A surface crowded with lysines and glutamates poses an awkward problem for a binder. Charged side chains are already well served by water, and the nonpolar groups worth burying lie scattered among them. The site studied here, on the putative endonuclease SegE-like GIY-YIG domain-containing protein from Caudoviricetes, presented such a mixture across strands, helices and loops.

The target sequence was: MWLYQNKEIKELTDMPESTFGFIYEVTHLPTGRKYLGRKQLISVTKKALGKKELALITDKRASKKKTVIKETDWKTYYGSHPEIKQQIKDKKHLEFTREILMFVPTKKQLTYFEDKYLYMKGVIEPDSIYYNDNISGRFFKKDFYDKTA

The starting design, a 93-residue minibinder, was: SEADRLIDLLEKKAIRKLGAKHKGMRRLLLRILDGIRRDFRQKKINLREFLELAVMVDSSVDAIASGGDDEEEEEEDEEIDEAYERLLREAAQ

Folding the sequences together gives this model.
């Protein structure tokens, strides 16, 4: 279950109306390790037009695809880290907690605040408890450790 | 107007097909429809743009109602189809 300030978030109407996505923290209870990430509430996809919809096209050069908006899998999502994904595939859901840290109204703010939290928590620094191994694909946890002899 | 009628029909479709499980997405799509109606009345979008956005909302309602992984769909609404046809004839003139 997603929690925000100790309150359950079960559906879109539990969030501020303008919310585009949220910054979250997943905790693995047995180890205390954490994963910091972001999640969008909606996805935008293109689908092929059906026969009836194609008949509505007056311009033969117009796109033969339609835009479709859907709710993402945020309710069942545990983060993108491979190790966490494997543990969820192995049905270890009860070993994790999921906390929303903040709601954001735009995609740009989602990117900005994810990075801000990653830096603030020092996720790639030595002795970090975070699963995260990079920030923005530019700074890596391995860059802060000595190579083994 | 026929544009207003199409928006009214799509609002009814969204309410009919998107129940309690989808009330958040229903609210979002209804707000989008209000914006489309307003922008068309204010001449901020033309009839072709209006129809493209209407199709987007219509298709999104169907996709959300079917659980997102629909390979086939045969939901039909004759009133909505009529509104599309009349607007297309209007645009061709």
């Amino acid at each position: 279950m997603w929690l925000y300030q100790n309150k359950e978030i079960k559906e879109l109407t539990d969030m501020p109306e303008s919310t585009f996505g949220f910054i979250y923290e997943v905790t693995h209870l047995p180890t205390g390790r954490k994963y910091l990430g972001r999640k969008q509430l909606i996805s935008v996809t293109k689908k092929a037009l059906g026969k009836k919809e194609l008949a509505l096209i007056t311009d033969k050069r117009a796109s033969k695809k339609k835009t479709v908006i859907k709710e993402t899998d945020w309710k069942t999502y545990y983060g993108s880290h491979p190790e966490i994904k494997q543990q969820i595939k192995d049905k270890k859901h009860l070993e994790f907690t999921r906390e929303i840290l903040m709601f954001v109204p735009t995609k740009k703010q989602l990117t900005y605040f994810e990075d801000k939290y990653l830096y603030m928590k020092g996720v790639i620094e030595p002795d970090s408890i975070y699963y995260n191994d990079n920030i923005s694909g530019r700074f890596f946890k391995k860059d802060f450790y000595d190579k083994t002899a | 107007s026929e544009a207003d009628r199409l928006i009214d029909l799509l609002e009814k479709k969204a309410i009919r097909k998107l129940g309690a499980k989808h009330k958040g997405m229903r609210r979002l799509l209804l707000r989008i429809l209000d914006g489309i109606r307003r922008d068309f009345r204010q001449k901020k979008i033309n009839l072709r743009e209006f129809l493209e956005l209407a199709v987007m909302v219509d298709s999104s309602v169907d996709a959300i109602a079917s659980g997102g992984d629909d390979e086939e769909e045969e939901e039909e609404d004759e009133e909505i189809d009529e509104a599309y046809e009349r607007l297309l004839r209007e645009a061709a003139q």

All structures were computer models, and every effect on binding was predicted from them rather than measured.

At the outset, M25 on the binder's second helix lay against target L12, I42, K70 and E71. The third helix met the target strand running from K66 to E71, and the fourth reached target L56. The starting design served as the first lead.

The first variant combined L to M at position 28 with D to E at position 70, and predicted binding was essentially unaffected. On the second helix, methionine took over leucine's contact with target I42, one nonpolar side chain standing in for another. The longer acid at loop position 70 lost the salt bridge to target K47, while binder R27 gained a hydrogen bond to the backbone of target M15. Neither mutation was kept.

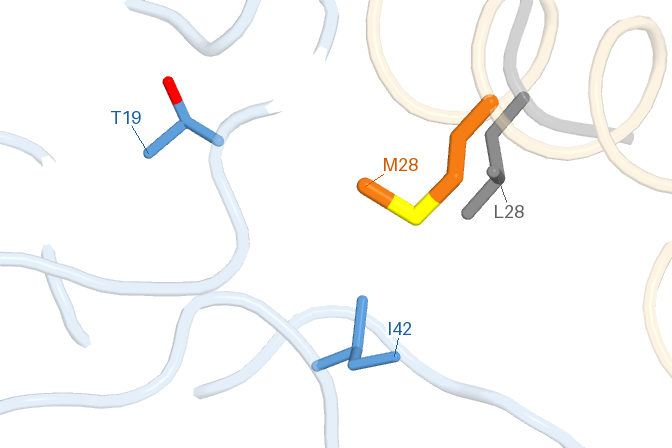
L to M at position 28 near target T19 and I42, with the old side chain gray, the new one orange and target residues blue. Dashes in these pictures mark polar contacts in a single prediction; the text goes by what most predictions agree on, which may be fewer bonds.

Following I to E at position 64 and G to S at position 68, computed affinity was maintained. On the third helix, I64 had only grazed target I69 and K70. Glutamate hydrogen-bonded to the backbone of target E71 but also approached that residue's negative charge, so attraction and repulsion may have canceled. Loop residue G68 had brushed target K70, and serine found no lasting partner. The lead was unchanged.

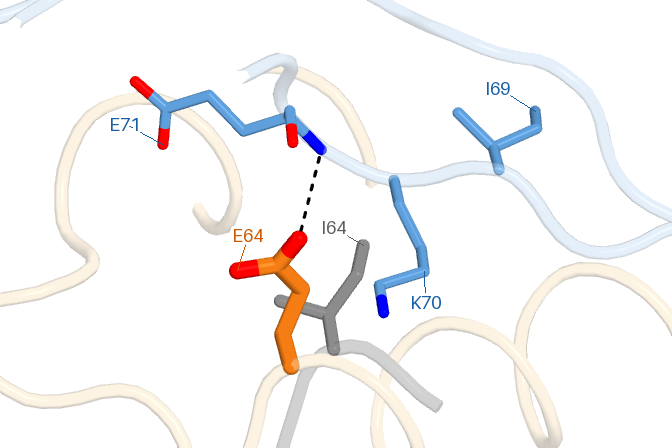
I to E at position 64, with target I69, K70 and E71.

G to P at position 24, together with A to M at position 63, was predicted to be unfavorable for binding. G24 had lightly touched target L12 and T13, and A63 target V68 and K70. The variant could not be placed reliably on the target and was dropped. Proline may have distorted the second helix, although the methionine's share was unknown.

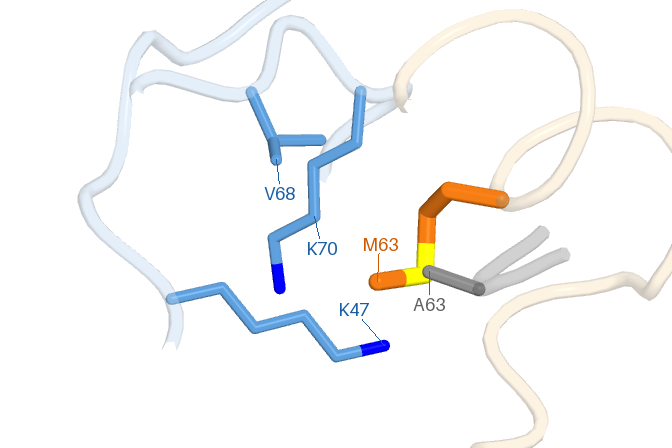
A to M at position 63, with target K47, V68 and K70.

The form carrying M to D at position 25 and D to E at position 70 was expected to grip the target less tightly. It yielded no trustworthy complex and was discarded. Since the mutation at 70 had been tolerated earlier, suspicion fell on position 25. Aspartate would put a short, charged group where methionine had nestled among target L12, I42, K70 and E71, a poor match for nonpolar neighbors or for another acid.

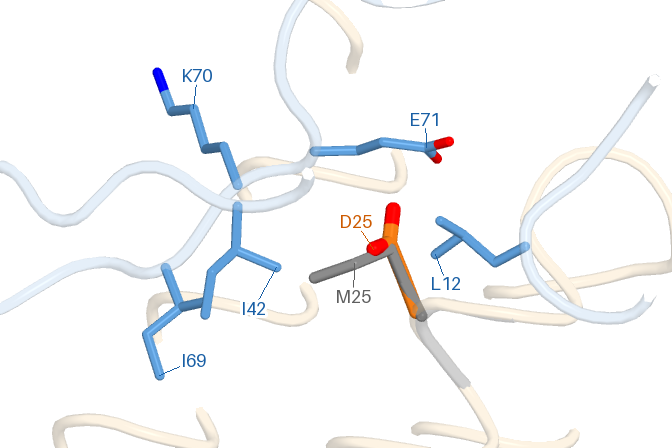
M to D at position 25, with the variant laid onto the earlier design's pose beside target L12, I42, I69, K70 and E71.

Once L to P at position 28 and G to T at position 68 were introduced, the design became a weaker binder in the model. Its placement was uncertain, and it was set aside. L28 had rested against target I42, whereas G68 had scarcely reached target K70. Methionine at 28 and serine at 68 had both been tolerated, making proline the likelier cause: it lacks the backbone NH that a helix uses for hydrogen bonding.

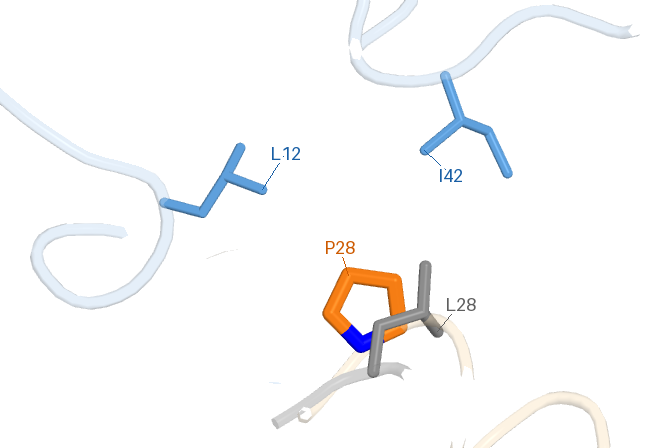
L to P at position 28, with target L12 and I42.

With L to A at position 88, predicted engagement with the target intensified. Alanine on the fourth helix still touched target L56, as leucine had. Elsewhere, binder V55 gained contact with target E53 and K66, and binder A92 with target T58. The smaller side chain perhaps let the neighboring helices settle more closely against the target. This variant became the current lead.

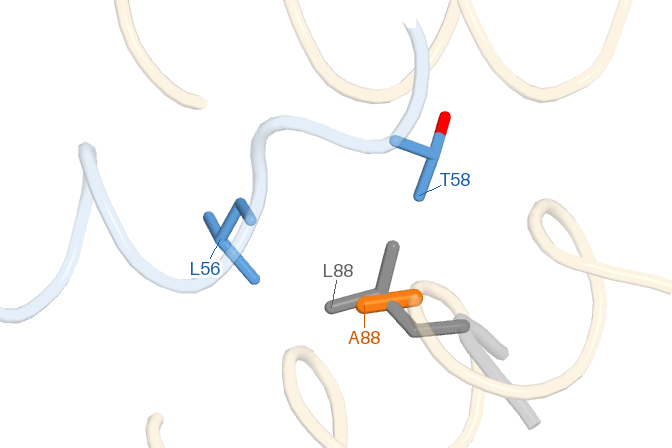
L to A at position 88, with target L56 and T58.

Under S to Y at position 60 and Y to I at position 84, predicted binding was far worse. In the current lead, S60 on the third helix hydrogen-bonded to the backbone of target I69, and Y84 on the fourth leaned against target L56. The variant had no dependable binding arrangement and was rejected. An aromatic ring might not fit where serine approached the strand, but this pair alone could not assign the blame.

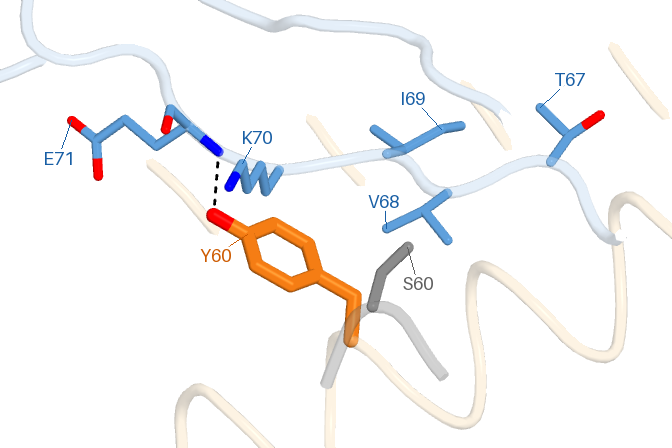
S to Y at position 60, with the target strand from T67 to E71.

Following Y to I at position 84 and A to V at position 92, modelled affinity held about level. These fourth-helix positions lost their respective contacts with target L56 and T58. Binder V55 also lost touch with target E53 and K66, and binder S59 lost a hydrogen bond to that lysine. The contacts did not explain why this cost so little. The variant was not kept, but its tolerance of I84 pointed to Y60 as the problem in the preceding one.

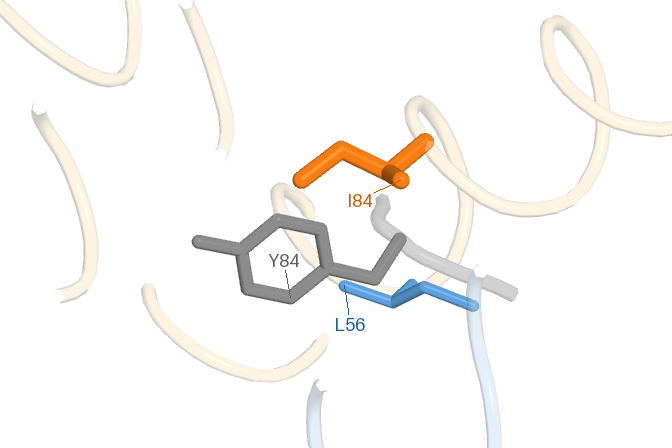
Y to I at position 84, with target L56.

K to Q at position 23 was neutral for predicted binding. This second-helix lysine had formed a salt bridge with target E11 and touched target T13. Glutamine hydrogen-bonded to the same glutamate, so an uncharged polar contact apparently served about as well. The current lead retained lysine.

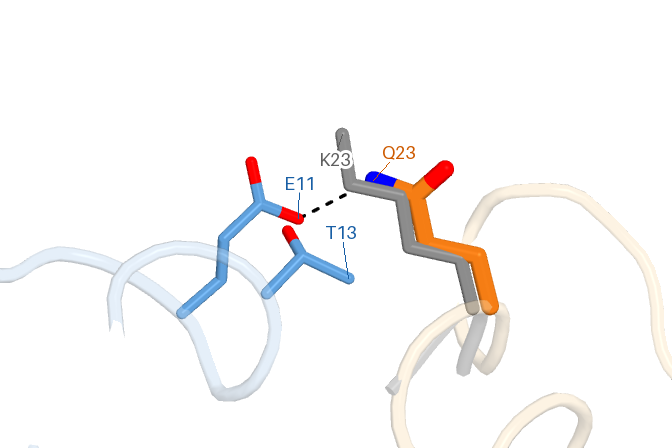
K to Q at position 23, with target E11 and T13.

The form with R to E at position 27 and S to N at position 59 gripped less tightly in the prediction. R27 had hydrogen-bonded to the backbone of target L12 and lain against target T13 and E17, whereas glutamate kept only the threonine contact. Asparagine at 59 still touched target K66 but lost serine's hydrogen bonds to it and to target E53. Binder M56 gained target I69, but binder L29 lost it, M25 lost target K70, and K23 lost its salt bridge. Either an acid near an acidic patch or the missing serine bonds could have been responsible, and neither mutation was kept.

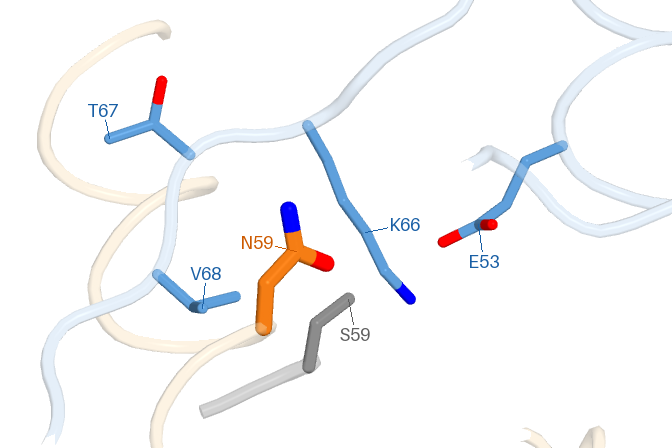
S to N at position 59, with target E53, K66, T67 and V68.

Once D to W at position 69 was introduced, the design was computed to be a weaker binder. The loop aspartate had no persistent target partner, while tryptophan lay against target K66. That added contact did not explain the decline, although removing negative charge near a lysine-rich surface may have mattered. The aspartate stayed.

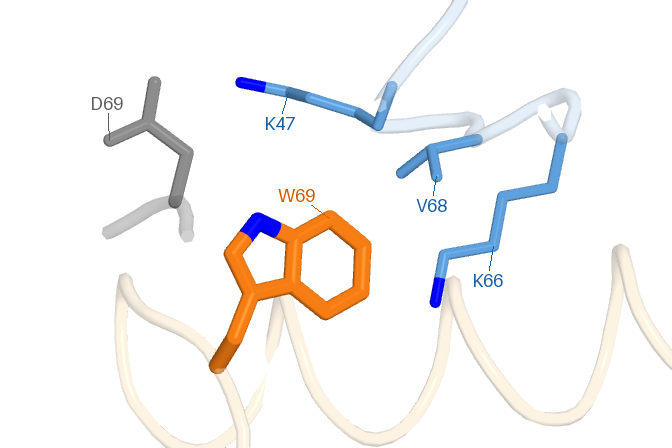
D to W at position 69, with the old binder laid onto the new pose beside target K47, K66 and V68.

With M replacing K at position 23, predicted engagement remained steady. Methionine gave up the salt bridge to target E11 and only skimmed target T13. Taken with the glutamine result, this suggested that the charge pair contributed little, as is common for salt bridges exposed to water. The current lead stood.

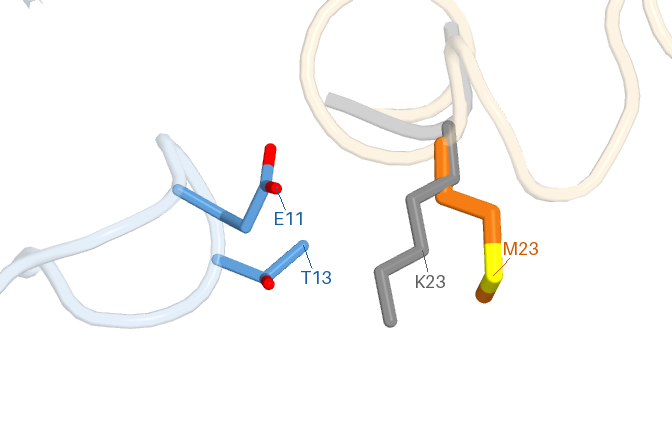
K to M at position 23, with target E11 and T13.

Under M to L at position 56 and S to Q at position 60, computed binding was much worse. M56 had rested against target T67, one helical turn from the bond between binder S60 and the backbone of target I69. No credible complex emerged, and the variant was dropped. Leucine's branching could have interfered, but enlarging position 60 had again accompanied a large decline.

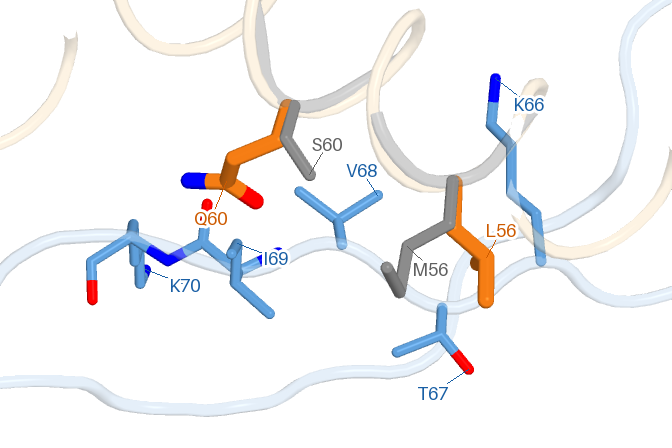
S to Q at position 60 and M to L at position 56, with the variant laid onto the earlier design's pose beside target K66 through K70.

Following S to D at position 60 alone, predicted affinity decreased sharply. The model found no convincing placement, so serine was retained. This isolated the position's importance. Aspartate, glutamine and tyrosine differ in charge and shape, but all are larger than serine. The simplest inference was that the approach to the backbone of target I69 required a small hydrogen-bonding side chain.

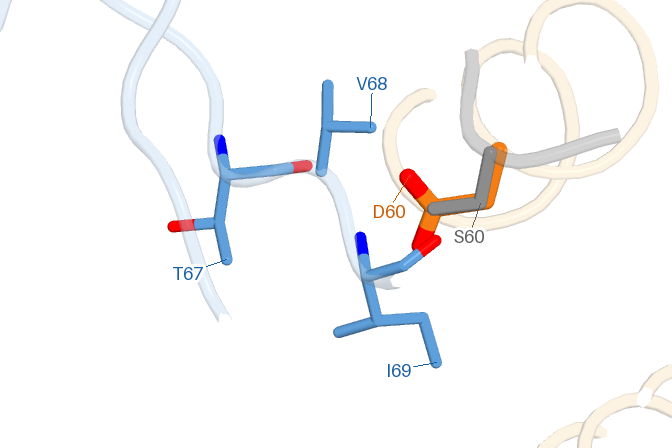
S to D at position 60, with the variant laid onto the earlier design's pose beside target T67, V68 and I69.

R to A at position 27, together with R to G at position 48, was favorable for modelled binding. A27 gave up arginine's contacts with target L12 and E17 and barely reached target T13. On the third helix, G48 lost arginine's hydrogen bond to target T58. In exchange, binder M25 gained target I69, A63 settled against target K70, and E72 formed a salt bridge with target K47. Removing long, positive side chains may have eased the approach to the lysine-rich strand, though neither mutation could be credited alone. Both entered the current lead.

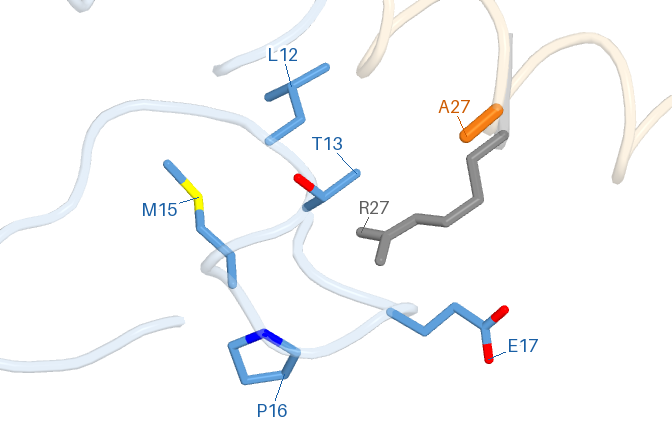
R to A at position 27, with target L12, T13, M15, P16 and E17.

The form bearing V to I at position 55 and A to Y at position 63 was predicted to grip the target far more tightly. Both positions lay on the third helix. Isoleucine kept valine's contacts with target E53 and K66, and tyrosine extended alanine's reach from target K70 to V68 as well. Lysine and glutamate have hydrocarbon stems, and covering these along with the valine plausibly buried more nonpolar surface. The gain came despite lost packing between binder S60 and target I69 and between binder A88 and target L56, and the loss of binder E72's salt bridge. The mutations were carried forward together, their separate contributions unknown.

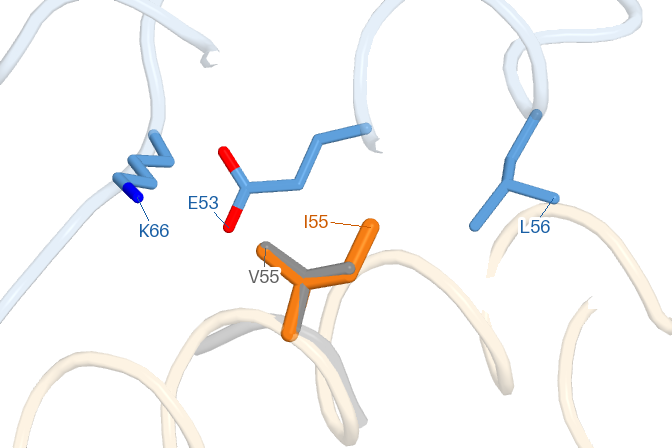
V to I at position 55, with target E53, L56 and K66.

Once K to E at position 12 and E to M at position 52 were introduced, the design was predicted to be neither a tighter nor a weaker binder. Position 12, on the first helix, had no stable target contact in either form. On the third helix, methionine reached target I57 where glutamate had lacked a partner. Binder S60 regained packing with target I69, and binder E76 paired with target K52. These additions brought no clear benefit, and the current lead remained.

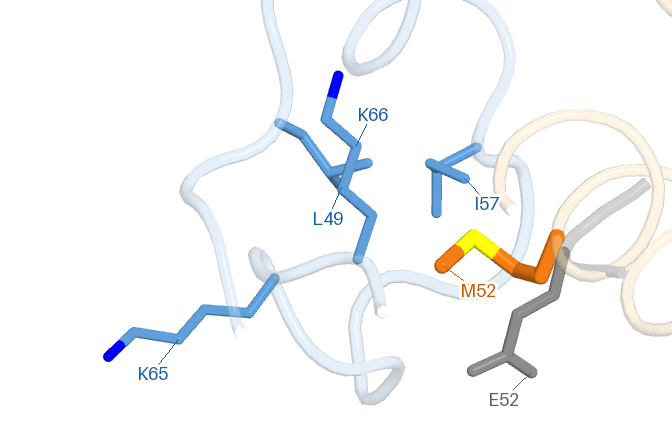
E to M at position 52, with target L49, I57, K65 and K66.

The best design overall therefore carried A27, G48, I55, Y63 and A88. Its predicted binding was far better than that of the start, and its interface was modelled with confidence.

Its sequence was: SEADRLIDLLEKKAIRKLGAKHKGMRALLLRILDGIRRDFRQKKINLGEFLELAIMVDSSVDYIASGGDDEEEEEEDEEIDEAYERLAREAAQ

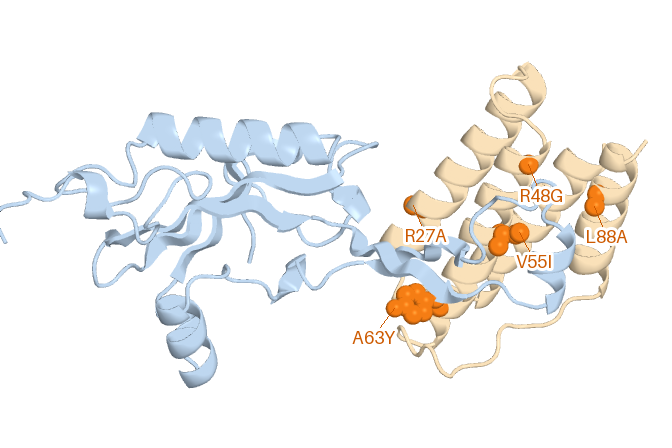
The whole final complex, with the target pale blue, the binder pale orange and side chains that differ from the start as orange spheres.

The predictions favored a binder whose third helix fitted closely along the target strand from K66 to E71. The clearest requirement was serine at binder position 60, hydrogen-bonded to the backbone of target I69. Around it, the favored arrangement had S59 bonding to target E53 and K66, M56 against target T67, and I64 against target I69 and K70. The largest gain came with the pairing of nonpolar I55, over target E53 and K66, and aromatic Y63, over target V68 and K70.

On the second helix, the models favored nonpolar side chains: M25 among target L12, I42 and I69, leucine or methionine at 28 against target I42, and L29 against target I69. Small residues suited position 88 and, as a pair, positions 27 and 48. Salt bridges from binder E74 to target K66 and binder D81 to target K52 were present but untested, while those from binder positions 23 and 70 appeared dispensable. The predictions argued against anything larger than serine at 60 and against tryptophan at 69. Less directly, since these came with other mutations, they also disfavored an acid at 25, prolines in the second helix, and E27 combined with N59.